User: The target is an ESAT-6-like protein from Bacillota: MAYFQVTSSDLRSKAGRLSDLNSQFKARASQLGEQETSLCSMWEGQAKDAFHQAFLRDRQQMDAFILLIERYIQALLEIANRYEQAENRNREIAAARKY

The starting antibody Fv, numbered sequentially along each chain, is: VH: QVQLQQSGPRLVRPSQTLSLTCAISGDSITSSPYAWSWIRQSPSRGLEWLGRTNYKSRWNNDYAVSVKSRITVNPDTSRNQFTLQLNSVTPEDTALYYCARSDMLKFAIDIWGQGTLVTVSS VL: QSALTQPASVSGSPGQSITISCTGTSSEVGSLLFVSWYQQHPDKAPKVLLYEDSERPSGVSSRFSGSKSGNTASLTISGLQAEDQADYHCSSLNSNFIEVFGGGTKLTVL

Predicted complex (target, then binder):
Amino acid sequence: MAYFQVTSSDLRSKAGRLSDLNSQFKARASQLGEQETSLCSMWEGQAKDAFHQAFLRDRQQMDAFILLIERYIQALLEIANRYEQAENRNREIAAARKY
Amino acid sequence: QVQLQQSGPRLVRPSQTLSLTCAISGDSITSSPYAWSWIRQSPSRGLEWLGRTNYKSRWNNDYAVSVKSRITVNPDTSRNQFTLQLNSVTPEDTALYYCARSDMLKFAIDIWGQGTLVTVSS
Amino acid sequence: QSALTQPASVSGSPGQSITISCTGTSSEVGSLLFVSWYQQHPDKAPKVLLYEDSERPSGVSSRFSGSKSGNTASLTISGLQAEDQADYHCSSLNSNFIEVFGGGTKLTVL
């Protein structure tokens, strides 16, 4: 029987890669916020206020996404724990067999 | 039946380092999806989250802005415990200190230690 | 000054419903995300009451419910009982993974 198997180590490696990408996205969102602040300091008036409010709404969506990705990473780690437990049970069963 | 047991001094002099320990029983400090936090409470400030250590392939720490320059949370896997170190304390650091377990799937603090009242004074 | 604003106190009579609000600002908190509520009786550690705005852990009475609209979260206690007399705290997690708490609300059952 040939098939692709997922190990607990593979899942933990992927969770680590996602954590790194989420950190990069968080850093870019922060930089975008700094640029928007700088841009808004260049003028006053209703057009600037409208632009700023639209940006704040979009930034809130980026913040929510960052936290939802973190939840996904934690879920991957929980799945990795279940795979590790199954791997350990299989080793225990094999070790307990006669022959 | 995870339990958190706190220990450490109850009186600390100004400018010294406050150091508290939280021992974990009934689970591993590296177990997923849990992270380990310190929270304090005072009449004037209410509950104040201080920081967290979280194991995700490696240890990751997050700290409250108000204490970030003075705080360290250290996990100790071999003793199954974690510590709070808060440098350069003042009387404003007088509070009831809790260690706690944070569930990082629910984003909730689901287990709290018994609390340690720490007084900072001469 | 707390990053989340709660009323200092609320009171109600047995059998009534009461609501406790929790309002975030746009500065330190950003959007009010993943709100949790904690109940704290005198001389005891807080206990989680709700998480994810409205989810109840196992063992928490359905008399406790939560909602969120805009940047305000609400805890509602229906069928108020004497043992509900306690302090209530809200919290939110921001995108820097920093927890912020409200100032707390003392509930008095008359």

Reply: All structures and outcomes here are computed predictions, not laboratory measurements.

User: Heavy-chain S32 grazes target Q74, L77, E78 and N81; light-chain S95 hydrogen-bonds to target D63 and touches I66. Does heavy-chain S32R + light-chain S95N help or harm binding?

Reply: It harms predicted binding greatly, so the start remains the working design. No reliable pose emerges to show which change is responsible.

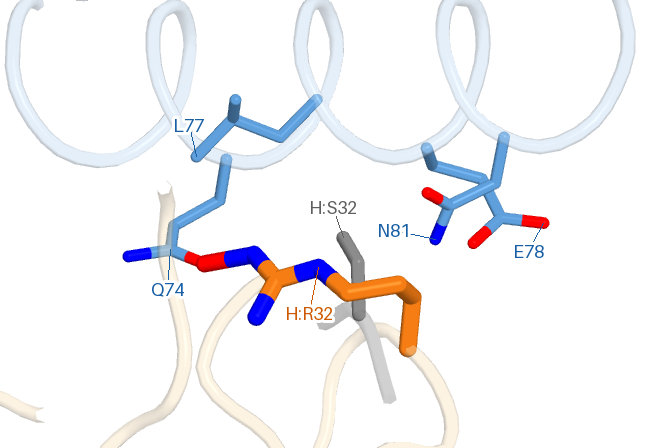
Heavy-chain S32R (old side chain gray, new orange) with target Q74, L77, E78 and N81 (blue). Dashes in these pictures mark polar contacts in a single prediction; the discussion ignores those that don't recur across predictions.

User: Heavy-chain N54 brushes target E70 and Q74, heavy-chain K106 brushes target R71, and light-chain D53 has no stable contact. Is heavy-chain N54L + K106L + light-chain D53V expected to increase affinity?

Reply: No, a decrease is expected, and the changes are dropped. The modelled complex is too uncertain to explain why.

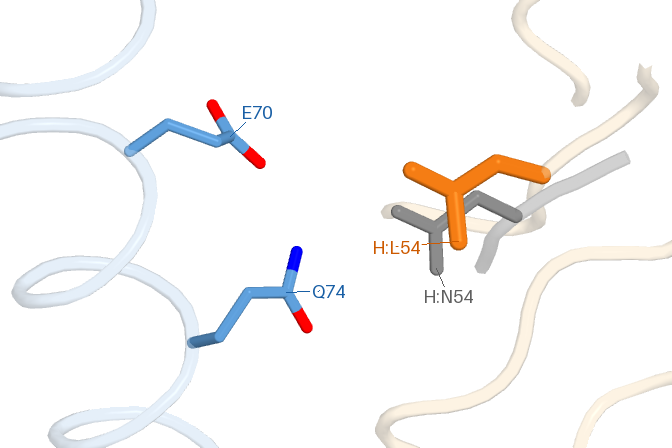
Heavy-chain N54L with target E70 and Q74.

User: Heavy-chain S32 skims the target around L77, and light-chain N94 skims target L67. Is heavy-chain S32A + light-chain N94T predicted to strengthen or weaken binding?

Reply: It is predicted to strengthen it, and this becomes the working design. Heavy-chain A32 rests against target L77, and heavy-chain R58 gains a salt bridge to target D20. Light-chain T94 still only skims target L67. Alanine's methyl group plausibly suits the nonpolar leucine, though neither change is tested alone.

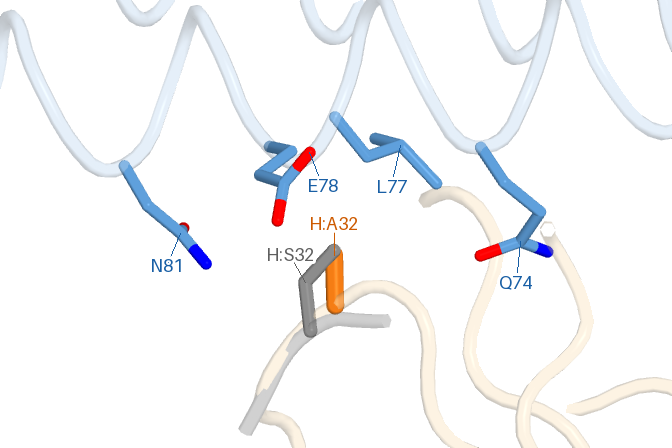
Heavy-chain S32A with target Q74, L77, E78 and N81.

User: Assume heavy-chain A32Y replaces that alanine against target L77. Is binding predicted to drop?

Reply: Yes, it is predicted to drop, so alanine stays. Tyrosine lies against target Q74 and E78 instead, while heavy-chain R58 loses target D20 and heavy-chain F107 loses target E70. The ring is probably too bulky for alanine's place.

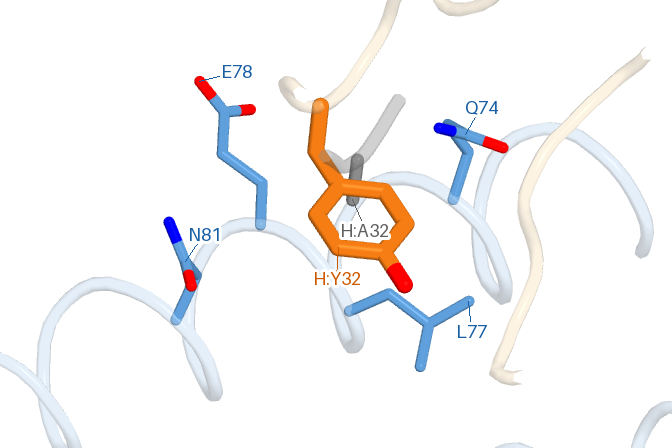
Heavy-chain A32Y with target Q74, L77, E78 and N81.

User: Light-chain F34 touches target L67 and R71, light-chain E52 salt-bridges that arginine, and light-chain F97 covers target I66, L67 and E70. Does light-chain F34N + E52K + F97K help or harm?

Reply: It harms predicted binding severely and is discarded. There is no dependable pose, but removing aromatic packing and placing a positive charge near target R71 could both cost.

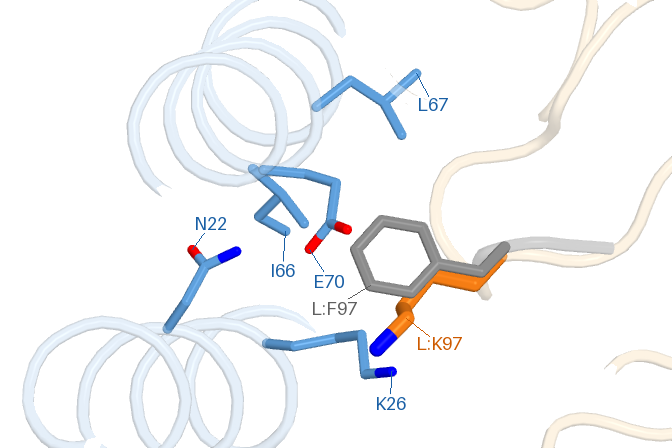
Light-chain F97K, overlaid on the earlier pose, with target K26, I66, L67 and E70.

User: Heavy-chain N54 only just reaches target E70 and Q74. Is N54Q expected to increase affinity?

Reply: Yes, an increase is expected, and it joins the working design. Heavy-chain Q54 hydrogen-bonds to target Q74, probably because its extra methylene brings the amide within reach. Target R12 also gains backbone hydrogen bonds with heavy-chain T30 and K56, and packing with heavy-chain Y55.

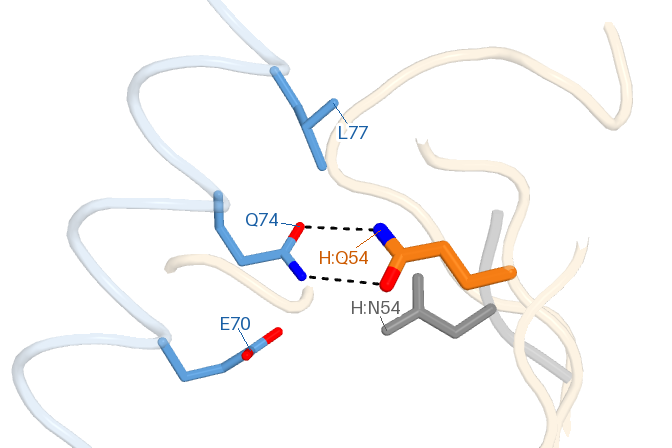
Heavy-chain N54Q with target E70, Q74 and L77.

User: Heavy-chain A32 meets target L77, heavy-chain Y55 meets target R12, and heavy-chain F107 meets target E70 and R71. Does heavy-chain A32R + Y55G + F107M strengthen or weaken predicted binding?

Reply: It is predicted to weaken it sharply, so nothing carries forward. No trustworthy pose results. Arginine may crowd target L77, and glycine may loosen the loop beside target R12.

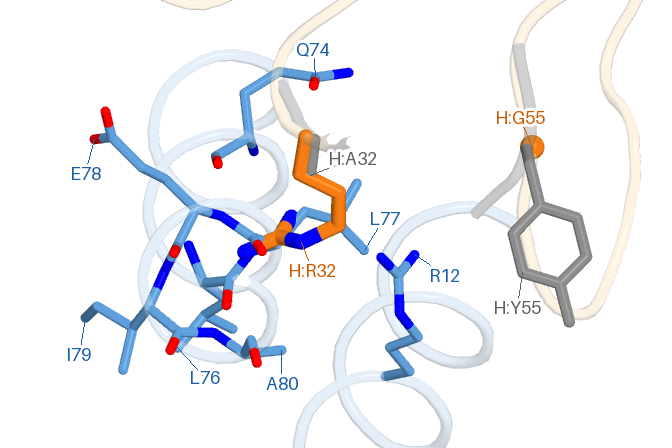
Heavy-chain A32R + Y55G, overlaid on the earlier pose, with target R12, Q74, L77 and E78.

User: Heavy-chain P33 leans on target E78; light-chain S95 still hydrogen-bonds to target D63 and touches I66. With heavy-chain P33G + light-chain S95T, is binding predicted to drop?

Reply: Yes, a steep drop is predicted, and both are rejected. Heavy-chain G33 merely grazes target Q74 and L77. Light-chain T95 touches target D63 and L67 without the hydrogen bond, and light-chain L93 loses target L67. The missing bond or a floppier heavy-chain loop could be responsible.

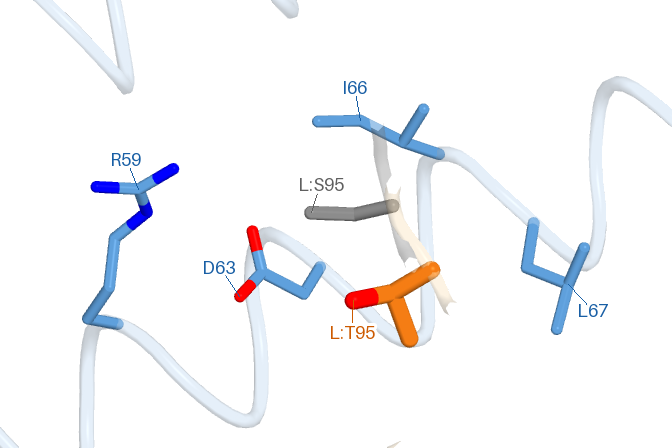
Light-chain S95T with target R59, D63, I66 and L67.

User: Heavy-chain S31 brushes target N81, and heavy-chain A32 and K56 touch target L77. The lysine also bonds with target R12, S19 and E70. Does heavy-chain S31L + A32L + K56L help or harm?

Reply: It harms predicted binding and is set aside. Heavy-chain L31 finds no lasting partner, heavy-chain L32 touches target L77 and E78, and heavy-chain L56 keeps only target L77. Neighboring contacts with target R12 also go. Nonpolar bulk apparently cannot replace the salt bridge and hydrogen bonds.

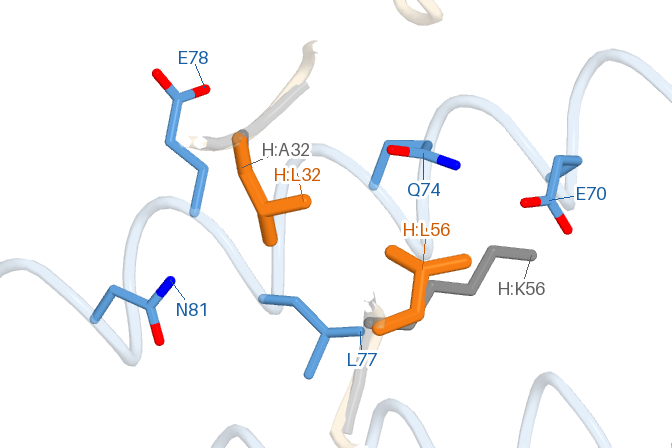
Heavy-chain K56L + A32L, with the old binder overlaid on the new pose, beside target E70, Q74, L77, E78 and N81.

User: Light-chain F34 sits against target L67 and R71, light-chain F97 against target I66, L67 and E70, and light-chain E55 has no regular partner. Is light-chain F34E + E55K + F97L expected to increase affinity?

Reply: Yes, an increase is expected, and all three enter the working design. Light-chain E34 salt-bridges target R71, light-chain L97 touches target E70, and light-chain K55 remains unengaged. Heavy-chain A32 and Y55 gain backbone hydrogen bonds with target N81 and R12, respectively. Charge pairing is a plausible contributor, though it is not isolated.

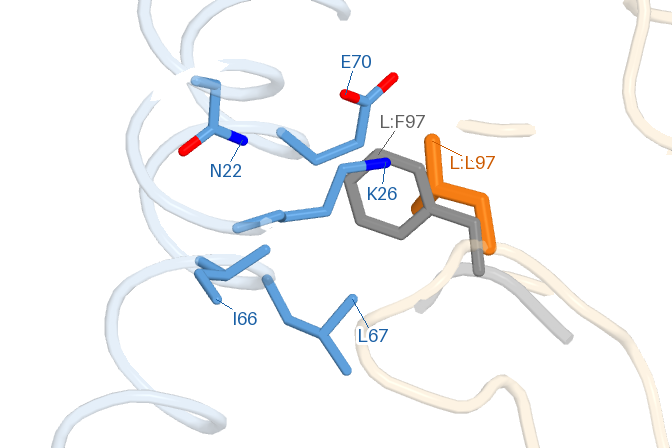
Light-chain F97L with target K26, I66, L67 and E70.

User: Heavy-chain A32 contacts target L77 and N81, light-chain S31 contacts target Q60, and light-chain L33 contacts target D63, A64 and L67. Is heavy-chain A32V + light-chain S31L + L33F predicted to strengthen or weaken binding?

Reply: It is predicted to weaken it greatly, so the working design stands. Valine keeps the packing but loses the backbone bond to target N81. Neither new light-chain residue holds a contact, and heavy-chain T30 and Y55 lose target R12. The larger side chains may fit poorly.

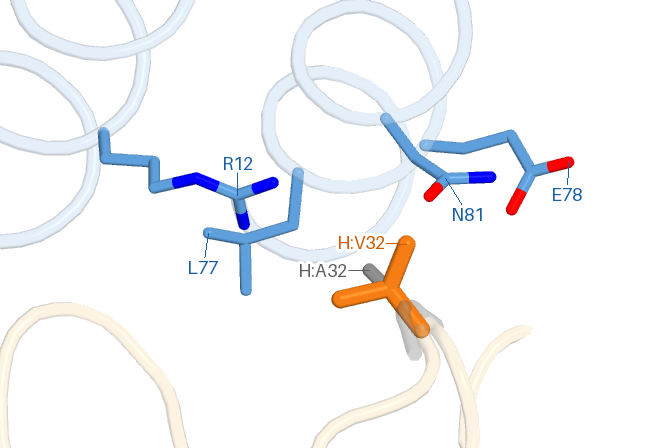
Heavy-chain A32V with target R12, L77, E78 and N81.

User: Heavy-chain Y34 has no consistent target contact. Assuming Y34I, is binding predicted to drop?

Reply: No, it is predicted to stay about level, and tyrosine is retained. Heavy-chain P33 picks up target Q74, but isoleucine is also unengaged, which probably explains the tolerance.

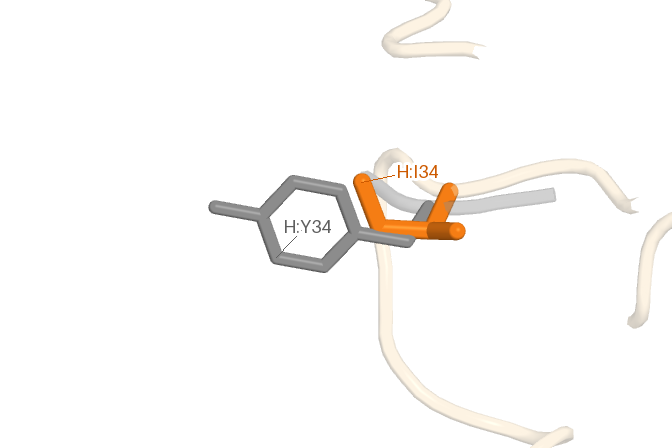
Heavy-chain Y34I, with no target residue near enough to draw.

User: Heavy-chain K56 engages target R12, S19, E70 and L77; light-chain S31 and L97 touch target Q60 and E70, respectively. Does heavy-chain K56A + light-chain S31G + L97Y help or harm?

Reply: It harms predicted binding badly and is not kept. Alanine retains target R12 and L77 but loses the S19 hydrogen bond and E70 salt bridge. Glycine loses target Q60, and heavy-chain A32 loses target N81. Tyrosine hydrogen-bonds to target E70, apparently too little compensation.

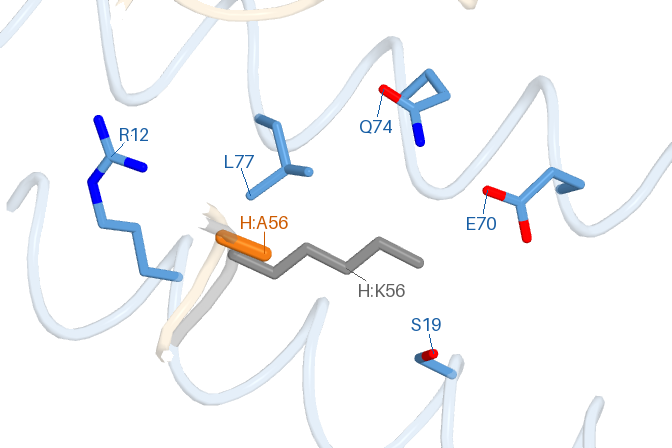
Heavy-chain K56A with target R12, S19, E70, Q74 and L77.

User: Heavy-chain M104 rests on target Q74, and light-chain L97 on target E70. Is heavy-chain M104L + light-chain L97K expected to increase affinity?

Reply: No, a large decrease is expected, so neither stays. Both contacts persist, and lysine adds a salt bridge to target E70, but heavy-chain F107 and light-chain L93 lose target L67. The new charge pair may not repay that lost packing.

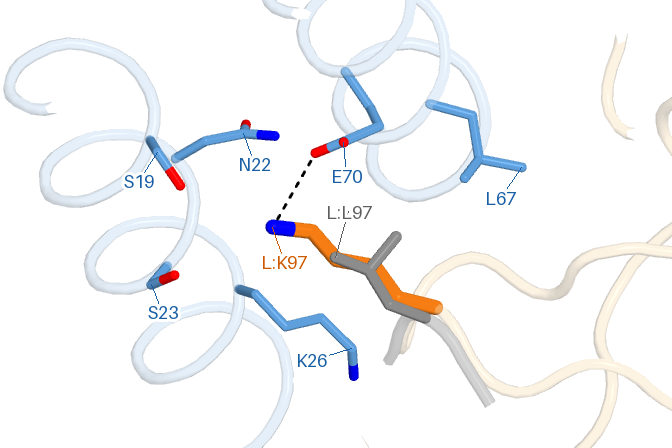
Light-chain L97K with target N22, K26, L67 and E70.

User: Heavy-chain F107 lies across target L67, E70 and R71. Is F107T predicted to strengthen or weaken binding?

Reply: Neither; predicted binding stays about the same, and phenylalanine remains. Threonine makes no stable contact, and light-chain contacts with target Q60, D63 and A64 are lost, while heavy-chain K56 gains target I73. These contacts do not explain the level outcome.

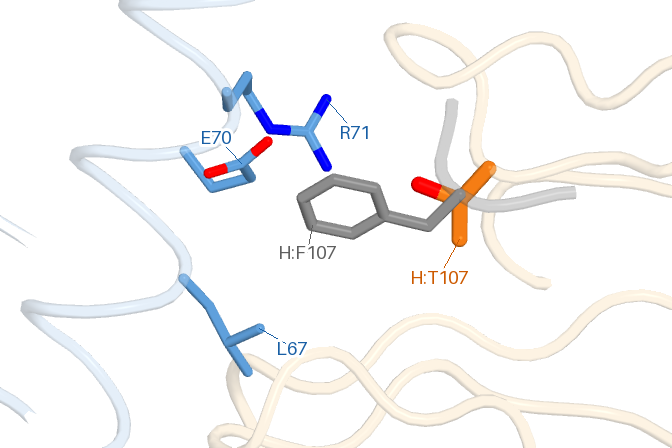
Heavy-chain F107T with target L67, E70 and R71.

User: Which design is best overall?

Reply: The one from round ten, carrying heavy-chain S32A + N54Q and light-chain F34E + E55K + N94T + F97L. It is predicted to bind far better than the start, with moderate confidence in its interface: VH: QVQLQQSGPRLVRPSQTLSLTCAISGDSITSAPYAWSWIRQSPSRGLEWLGRTQYKSRWNNDYAVSVKSRITVNPDTSRNQFTLQLNSVTPEDTALYYCARSDMLKFAIDIWGQGTLVTVSS VL: QSALTQPASVSGSPGQSITISCTGTSSEVGSLLEVSWYQQHPDKAPKVLLYEDSKRPSGVSSRFSGSKSGNTASLTISGLQAEDQADYHCSSLTSNLIEVFGGGTKLTVL

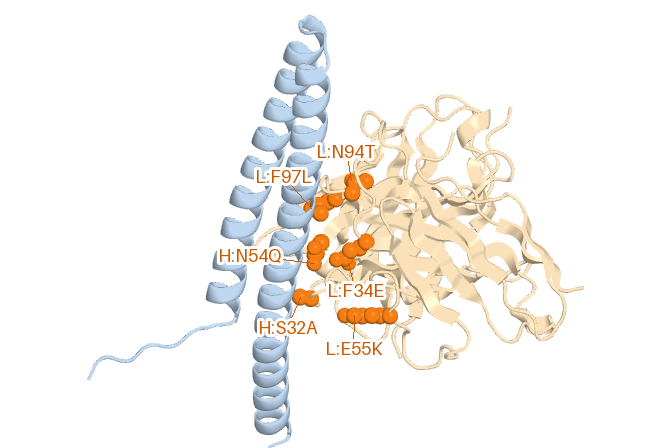
The final complex, target pale blue and binder pale orange, with side chains that differ from the start as orange spheres.

User: What does this target want from a binder?

Reply: The predictions favor polar partners along its helices: heavy-chain K56 for target E70 and S19, heavy-chain Q54 for target Q74, heavy-chain R58 for target D20, acidic light-chain E34 and E52 for target R71, and light-chain S95 for target D63. Backbone hydrogen bonds hold target R12.

They also favor closely fitted nonpolar groups: small heavy-chain A32 against target L77, heavy-chain L105 against target R71, Q74 and A75, and light-chain L33 and L93 against target L67. Heavy-chain Y34 and F107 each tolerate the replacement tried.

The predictions disfavor anything larger than alanine at heavy-chain 32. On the weaker evidence of combined changes, they also argue against replacing heavy-chain K56 or light-chain S95, enlarging light-chain S31 and L33, or placing lysine at light-chain 97.